A nanobody against a bacterial BlaI/MecI/CopY family transcriptional regulator

Let us begin with the surface that the nanobody covered: a mostly helical patch of aromatic and aliphatic side chains, mixed with lysine and arginine. It belonged to our target, a bacterial transcriptional regulator of the BlaI/MecI/CopY family. Every structure and change in binding described here was predicted, not measured.

The target sequence: MDKNVPELSKSEYDILRILWKQGELTVREVHDSLKGTRKWAYSTTKTMMDRMARKKYLERRPFHRIYLYKPLISKPQGIMKWVEFFADRVLEMDISSTVALFGKTDSLNSEEIEELIRLLETSGNNKDK

The starting nanobody: QVQLQESGGGLVQPGGSLRLSCAASGDISEYLLLGWYRQSPGKQRELVATISGDGVTLHVYSVKGRFTISRENAKNAWYLQMNSLKPEDTGVYYCHAFDFDLNESWGQGTQVTVSS

Backbone model:
Amino acid sequence: MDKNVPELSKSEYDILRILWKQGELTVREVHDSLKGTRKWAYSTTKTMMDRMARKKYLERRPFHRIYLYKPLISKPQGIMKWVEFFADRVLEMDISSTVALFGKTDSLNSEEIEELIRLLETSGNNKDK
Amino acid sequence: QVQLQESGGGLVQPGGSLRLSCAASGDISEYLLLGWYRQSPGKQRELVATISGDGVTLHVYSVKGRFTISRENAKNAWYLQMNSLKPEDTGVYYCHAFDFDLNESWGQGTQVTVSS
Repeated sequence: MDKNVPELSKSEYDILRILWKQGELTVREVHDSLKGTRKWAYSTTKTMMDRMARKKYLERRPFHRIYLYKPLISKPQGIMKWVEFFADRVLEMDISSTVALFGKTDSLNSEEIEELIRLLETSGNNKDK
Repeated sequence: QVQLQESGGGLVQPGGSLRLSCAASGDISEYLLLGWYRQSPGKQRELVATISGDGVTLHVYSVKGRFTISRENAKNAWYLQMNSLKPEDTGVYYCHAFDFDLNESWGQGTQVTVSS
């Protein structure tokens, strides 16, 4: 297993998707974006984001009297496990099309596709784990 | 997990059409992928088509241009429109849901038979 590929929960993935699309945000901004996906209290969103910062999935930095959060997990890293699992079930995958299935954002750019391919090749060497 | 129920299978002539429906007992917006698989006699279950929460679709080559997957989140349902059916499309069709924790849910299957 590639040690740099986290196993994300749905909650963690939902938060990362917002940050991948919108960039660096406060807890309030992420919380407001989650209203269509999650029915959490604000304090739940804050607890989740602070936990993710401790796990080094997010970087938390002070800005005036609040914190801003940005993702430390790239989009390829965040979806690699799901792509790998799905690929094992479909022998003739179009990688770029398959990757697009897992994101709420548009398909990966060419650099992100290259990163995902590298991660999958490394993970392929570890499939016997 | 979510309970899935297929409907719309049956016997149809070559060149005909069928529309399969999958009804889910829970909120389908909670899943990464929704899909349809099929199992032909003497073969393993294989992917036919899948659709993401964002509506991105993938169809396997053998059905591309003939089958179309779609979803209706408000009805907790998704569909497979099957046109220009061929005898090789015969099999049991299963709806499938795949979540973020790598869990899968399957329906019980519906028979599709393409024969004159």

Numbering is sequential along each chain and follows no antibody scheme. At the outset, the binder's CDR3 lay against target K10, Y13, W82, F85 and R89, while CDR2 covered the region around target L101. CDR1 reached target W82, F86 and F102, among others, and framework residue L47 met target F86 and V90. Each variant was made from the best design so far, which I will call the current lead.

Variant 1. The edit was T50->L in CDR2, where the threonine only grazed target F86 and L101. The predicted effect on affinity was detrimental, and the starting design stayed. No reliable bound arrangement emerged. Leucine suits such nonpolar neighbours chemically, so its extra bulk may have been the difficulty.

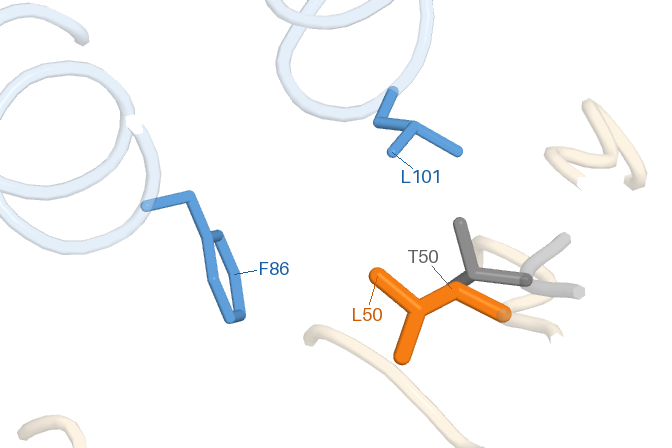
Binder edit T50->L beside target F86 and L101, with the old side chain gray, the new one orange and target residues blue. The close-ups each come from a single predicted structure, whose polar contacts are dashed; the description keeps to bonds found in a majority of the models.

Variant 2. V56->F replaced a CDR2 valine that rested against target A100 and L101. The prediction was for a poorer binder than the current lead, so valine was kept. The variant could not be placed with confidence. Perhaps a rigid ring needed more room than this spot offered.

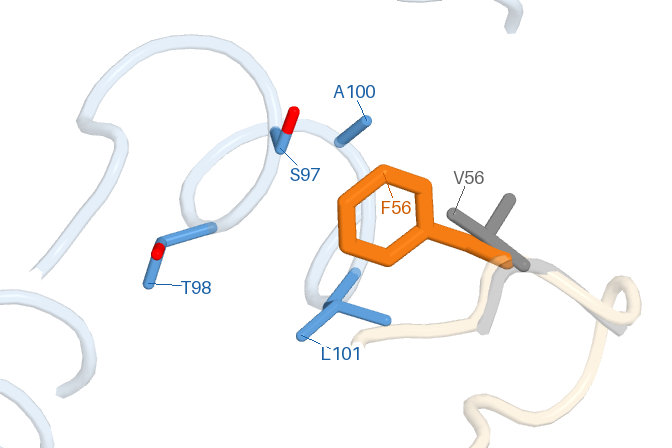
Binder edit V56->F, laid onto the earlier design's pose, with target S97, T98, A100 and L101.

Variant 3. In CDR1, L32->I changed a leucine that touched target W82 and F102. Compared with the current lead, it was predicted to enhance affinity, and it was carried forward. Isoleucine kept target W82 but gave up F102. Binder S52 and V56 gained target T105, V56 left target L101, and binder F100 added a backbone hydrogen bond to target K81. Moving the side chain's branch point may have let the whole interface settle more comfortably.

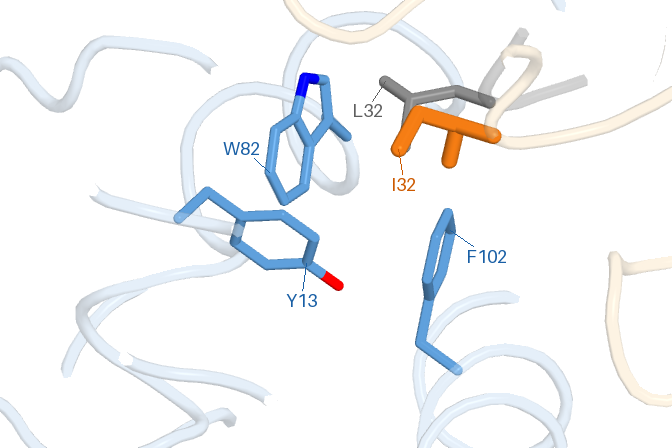
Binder edit L32->I with target Y13, W82 and F102.

Variant 4. D101->H altered a CDR3 aspartate that just brushed target K81. The expected effect on affinity was strongly detrimental, and the edit was dropped. There was no dependable complex to inspect, and so slight a contact hardly explained the result. The negative charge may have complemented nearby target lysines, or the aspartate may have shaped its own loop.

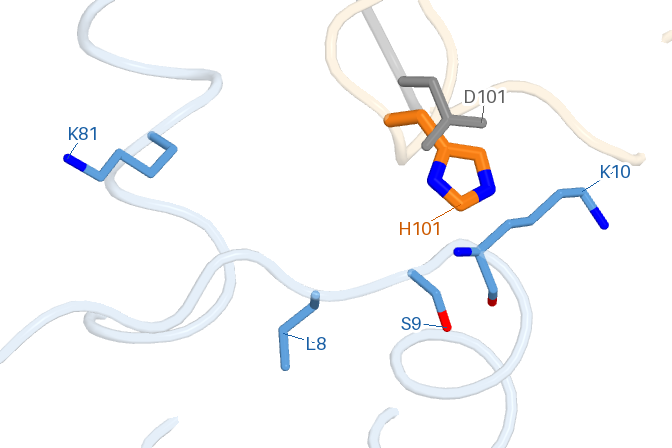
Binder edit D101->H with target L8, S9, K10 and K81.

Variant 5. L58->V shortened a CDR2 leucine that, in the current lead, lay against target M93 and L101. This was modelled as a far poorer binder, so leucine stayed. The variant's position on the target was uncertain. Since both residues are hydrophobic, the likely loss was leucine's longer reach.

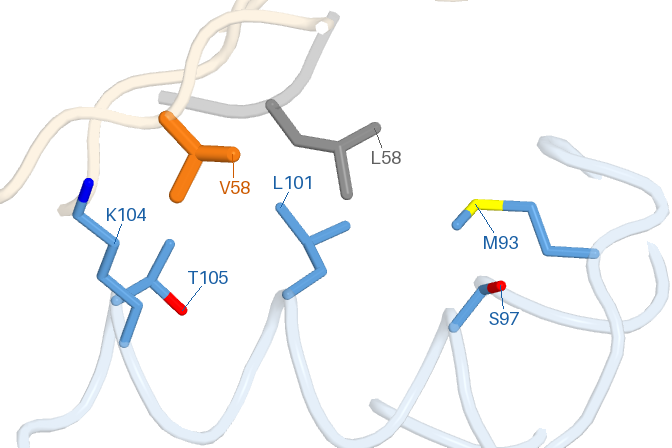
Binder edit L58->V with target M93, S97, L101, K104 and T105.

Variant 6. Two edits came together, S52->N in CDR2 and F98->Y in CDR3. The serine had touched target T105, and the phenylalanine had nestled among target W82, F85 and F86. Against the current lead, the pair was predicted to reduce affinity, and neither was kept. No trustworthy pose was found. A hydroxyl could be costly to bury among aromatic rings, but the larger asparagine could equally have been responsible.

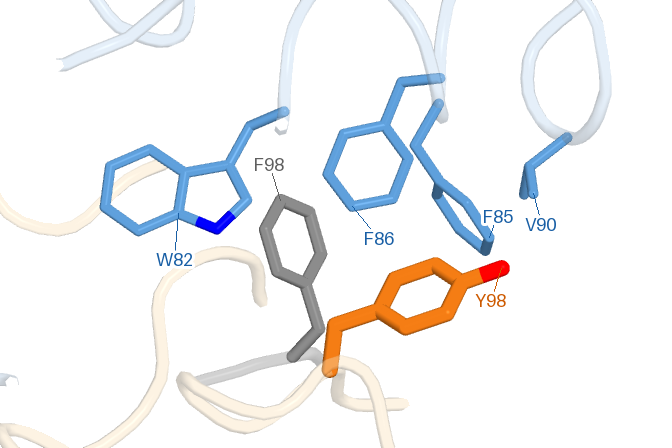
Binder edit F98->Y with target W82, F85, F86 and V90.

Variant 7. F98->L alone replaced that same binder ring beside target W82, F85 and F86. The computed effect on affinity was unfavorable, and phenylalanine remained. Leucine held only target F85. Binder L47 gained target F86, but binder S52 lost target T105 and binder V56 lost target K104. The smaller side chain apparently could not span the aromatic cluster as the flat ring had.

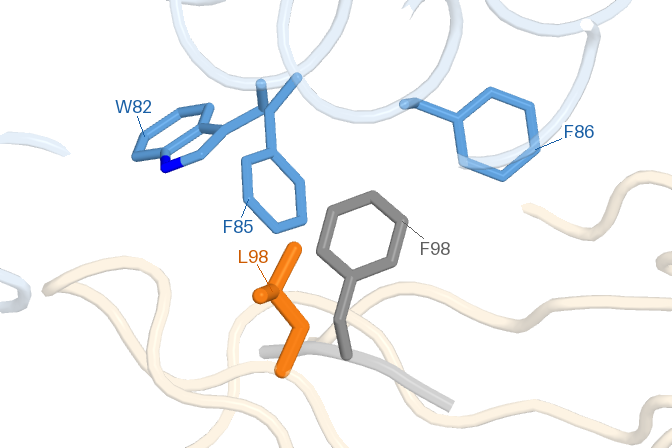
Binder edit F98->L with target W82, F85 and F86.

Variant 8. T50->N changed the CDR2 threonine, which by now leaned on target F86. The prediction was a weaker binder than the current lead, and the edit was set aside. No clear binding geometry emerged. With a polar and a nonpolar replacement both faring worse, threonine's compact, branched shape seemed more important than polarity.

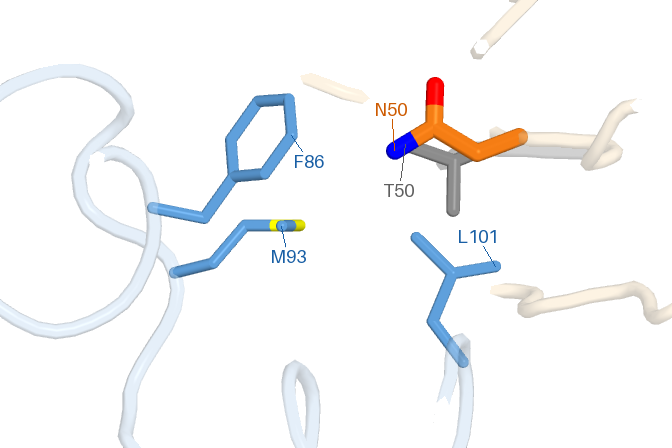
Binder edit T50->N with target F86, M93 and L101.

Variant 9. S29->T in CDR1 was paired with D54->A in CDR2. The serine had no lasting target contact, and the aspartate only skimmed target T105. Together they were predicted to enhance affinity, and this variant became the current lead. Binder T29 still made no steady contact, whereas A54 settled against target T105 and binder S52 hydrogen-bonded to it. Binder V56 traded target T105 for L101, and binder L47 gained target F86. A small, uncharged residue plausibly let CDR2 fit more closely, although neither edit was tested alone.

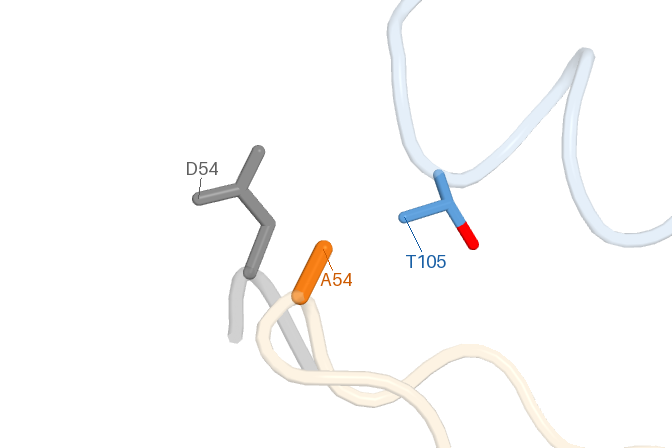
Binder edit D54->A with target T105.

Variant 10. T50->M put a long, flexible side chain where the binder's threonine met target F86. The predicted effect on affinity was severely detrimental, so threonine stayed. The complex was too uncertain to read contacts from. Flexibility apparently did not make up for added length, which again suggested a tight space.

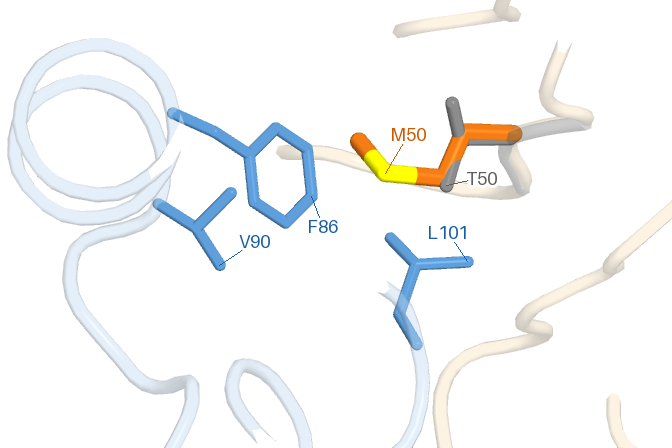
Binder edit T50->M, laid onto the earlier design's pose, with target F86, V90 and L101.

Variant 11. L102->I reshaped a CDR3 residue lying across target W82 and F85. It was modelled as a better binder than the current lead and took its place. Isoleucine retained those contacts and added target K81, while framework residue Y37 came against target R89. Branching nearer the backbone may have steadied the loop or fitted the target helix more snugly.

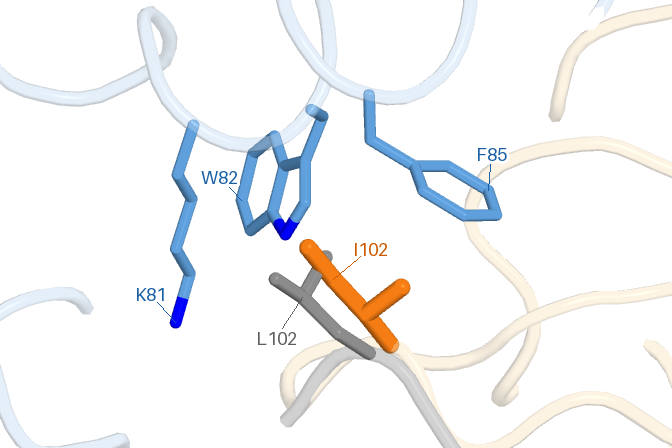
Binder edit L102->I with target K81, W82 and F85.

Variant 12. A54->W in CDR2 came with F98->M in CDR3. The alanine had rested on target T105, and the phenylalanine on target W82 and F85. Compared with the current lead, the pair was predicted to reduce affinity sharply, and both were discarded. Methionine kept the ring's partners, but tryptophan lay against target Y13, R17, L101 and F102. Binder S52 left target T105 to hydrogen-bond with the backbone of target L101, while binder I32 gained target F102 and binder T50 gained target L101. The bulky indole may have displaced CDR2, though methionine's share could not be separated.

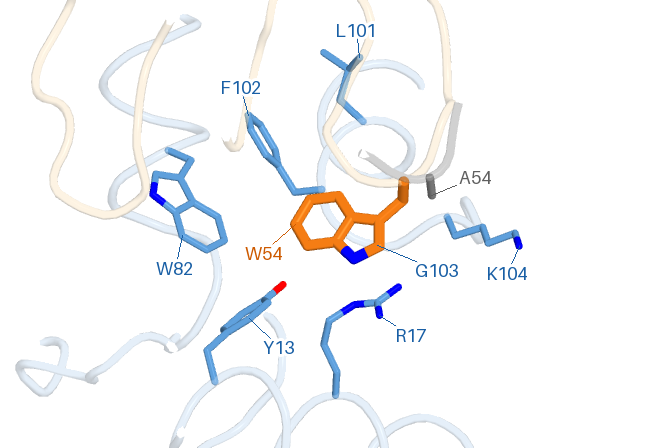
Binder edit A54->W, with the old binder laid onto the new pose, among target residues including Y13, R17, L101 and F102.

Variant 13. I32->L restored the original CDR1 residue where isoleucine touched target W82. The expected effect on affinity was strongly detrimental, and isoleucine was retained. Leucine kept target W82 and regained F102, while binder E30 met target K10 and binder E104 pressed against target R89. However, binder Y37 lost target R89 and binder F100 lost target S9. Added contacts were evidently no guarantee of improvement, and this position probably influenced how the whole nanobody sat.

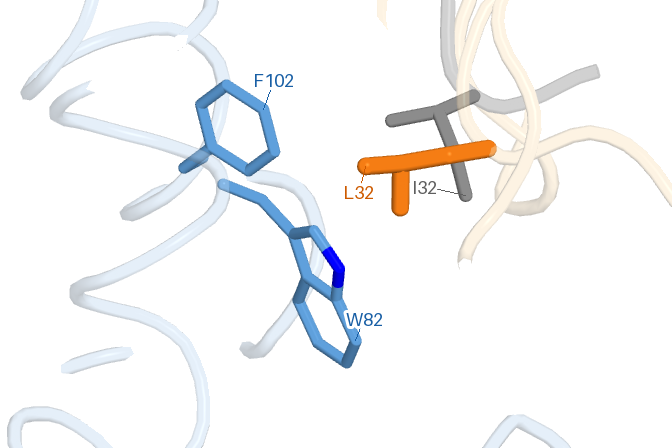
Binder edit I32->L with target W82 and F102.

Variant 14. I102->G removed the CDR3 side chain that covered target K81, W82 and F85. The prediction was a much poorer binder than the current lead, which stood. No convincing bound arrangement was obtained. Glycine presumably gave up the hydrophobic contact and loosened the loop as well.

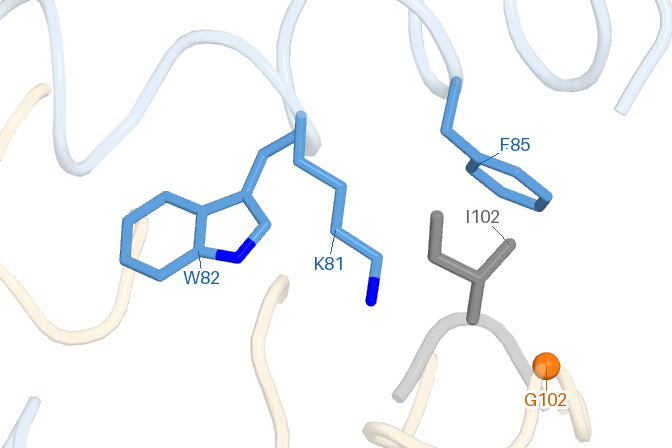
Binder edit I102->G with target K81, W82 and F85.

Variant 15. F100->V replaced a CDR3 residue that touched target L8, S9, K10, Y13 and W82 and made backbone hydrogen bonds to target K81 and W82. Relative to the current lead, it was predicted to reduce affinity greatly, so phenylalanine stayed. Valine merely grazed target R17, and those hydrogen bonds were gone. Binder I32 gained target F102, and binder L58 lost target S97. The ring had probably anchored the loop and positioned its backbone.

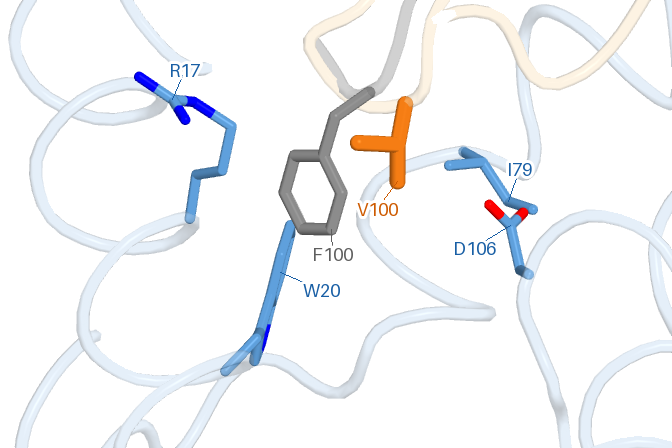
Binder edit F100->V, with the old binder laid onto the new pose, alongside target R17, W20, I79 and D106.

Variant 16. T50->R introduced a positive charge where the binder's threonine sat against target F86. The computed effect on affinity was highly detrimental, and the edit was not kept. Its placement remained unresolved. Like the other replacements here, arginine was probably too large, and it also brought a charge into nonpolar surroundings.

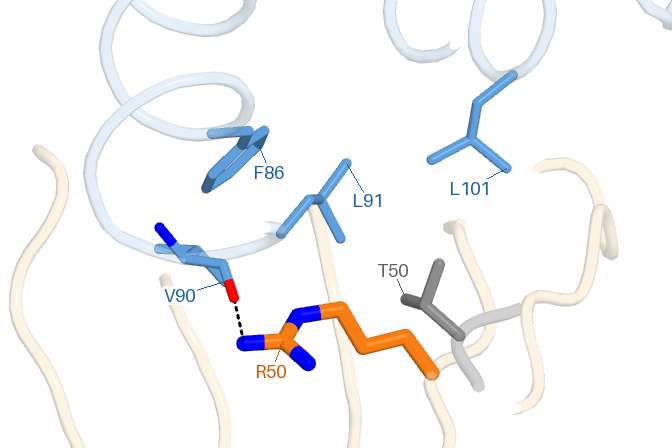
Binder edit T50->R with target F86, V90, L91 and L101.

The best design overall was variant 11, carrying S29->T, L32->I, D54->A and L102->I. It was predicted to bind far better than the start, and its interface was modelled with confidence.

Its sequence: QVQLQESGGGLVQPGGSLRLSCAASGDITEYILLGWYRQSPGKQRELVATISGAGVTLHVYSVKGRFTISRENAKNAWYLQMNSLKPEDTGVYYCHAFDFDINESWGQGTQVTVSS

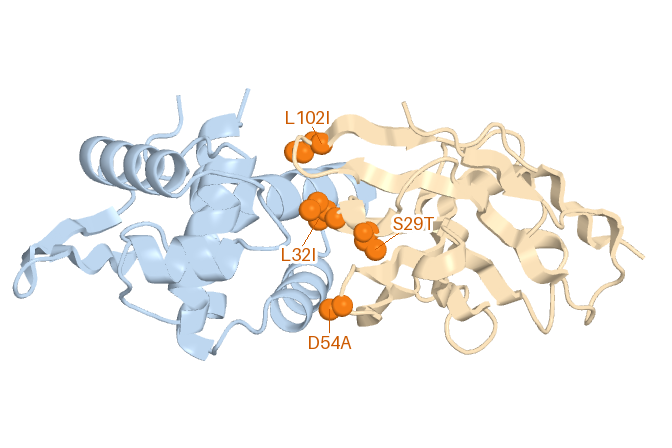
The whole final complex, with the target pale blue, the binder pale orange and side chains that differ from the start as orange spheres.

So what did this target want from a binder? The predictions favored a hydrophobic CDR3 around target W82 and F85, with phenylalanine at binder positions 98 and 100 and isoleucine at 102. They also preferred isoleucine to leucine at binder position 32, beside target W82. In CDR2 they favored compact T50 and V56 and the longer L58, with small S52 and A54 against target T105, although those last two positions were changed only in paired edits. Binder L33 and L47 supplied further nonpolar contact, and binder E104 formed a salt bridge with target R89, but none of these was varied.

The predictions argued against adding bulk at binder positions 50 and 56, and possibly 54, against shrinking 58, 98, 100 or 102, and against exchanging binder D101 for histidine. What they favored was modest adjustment of shape around intact aromatic anchors.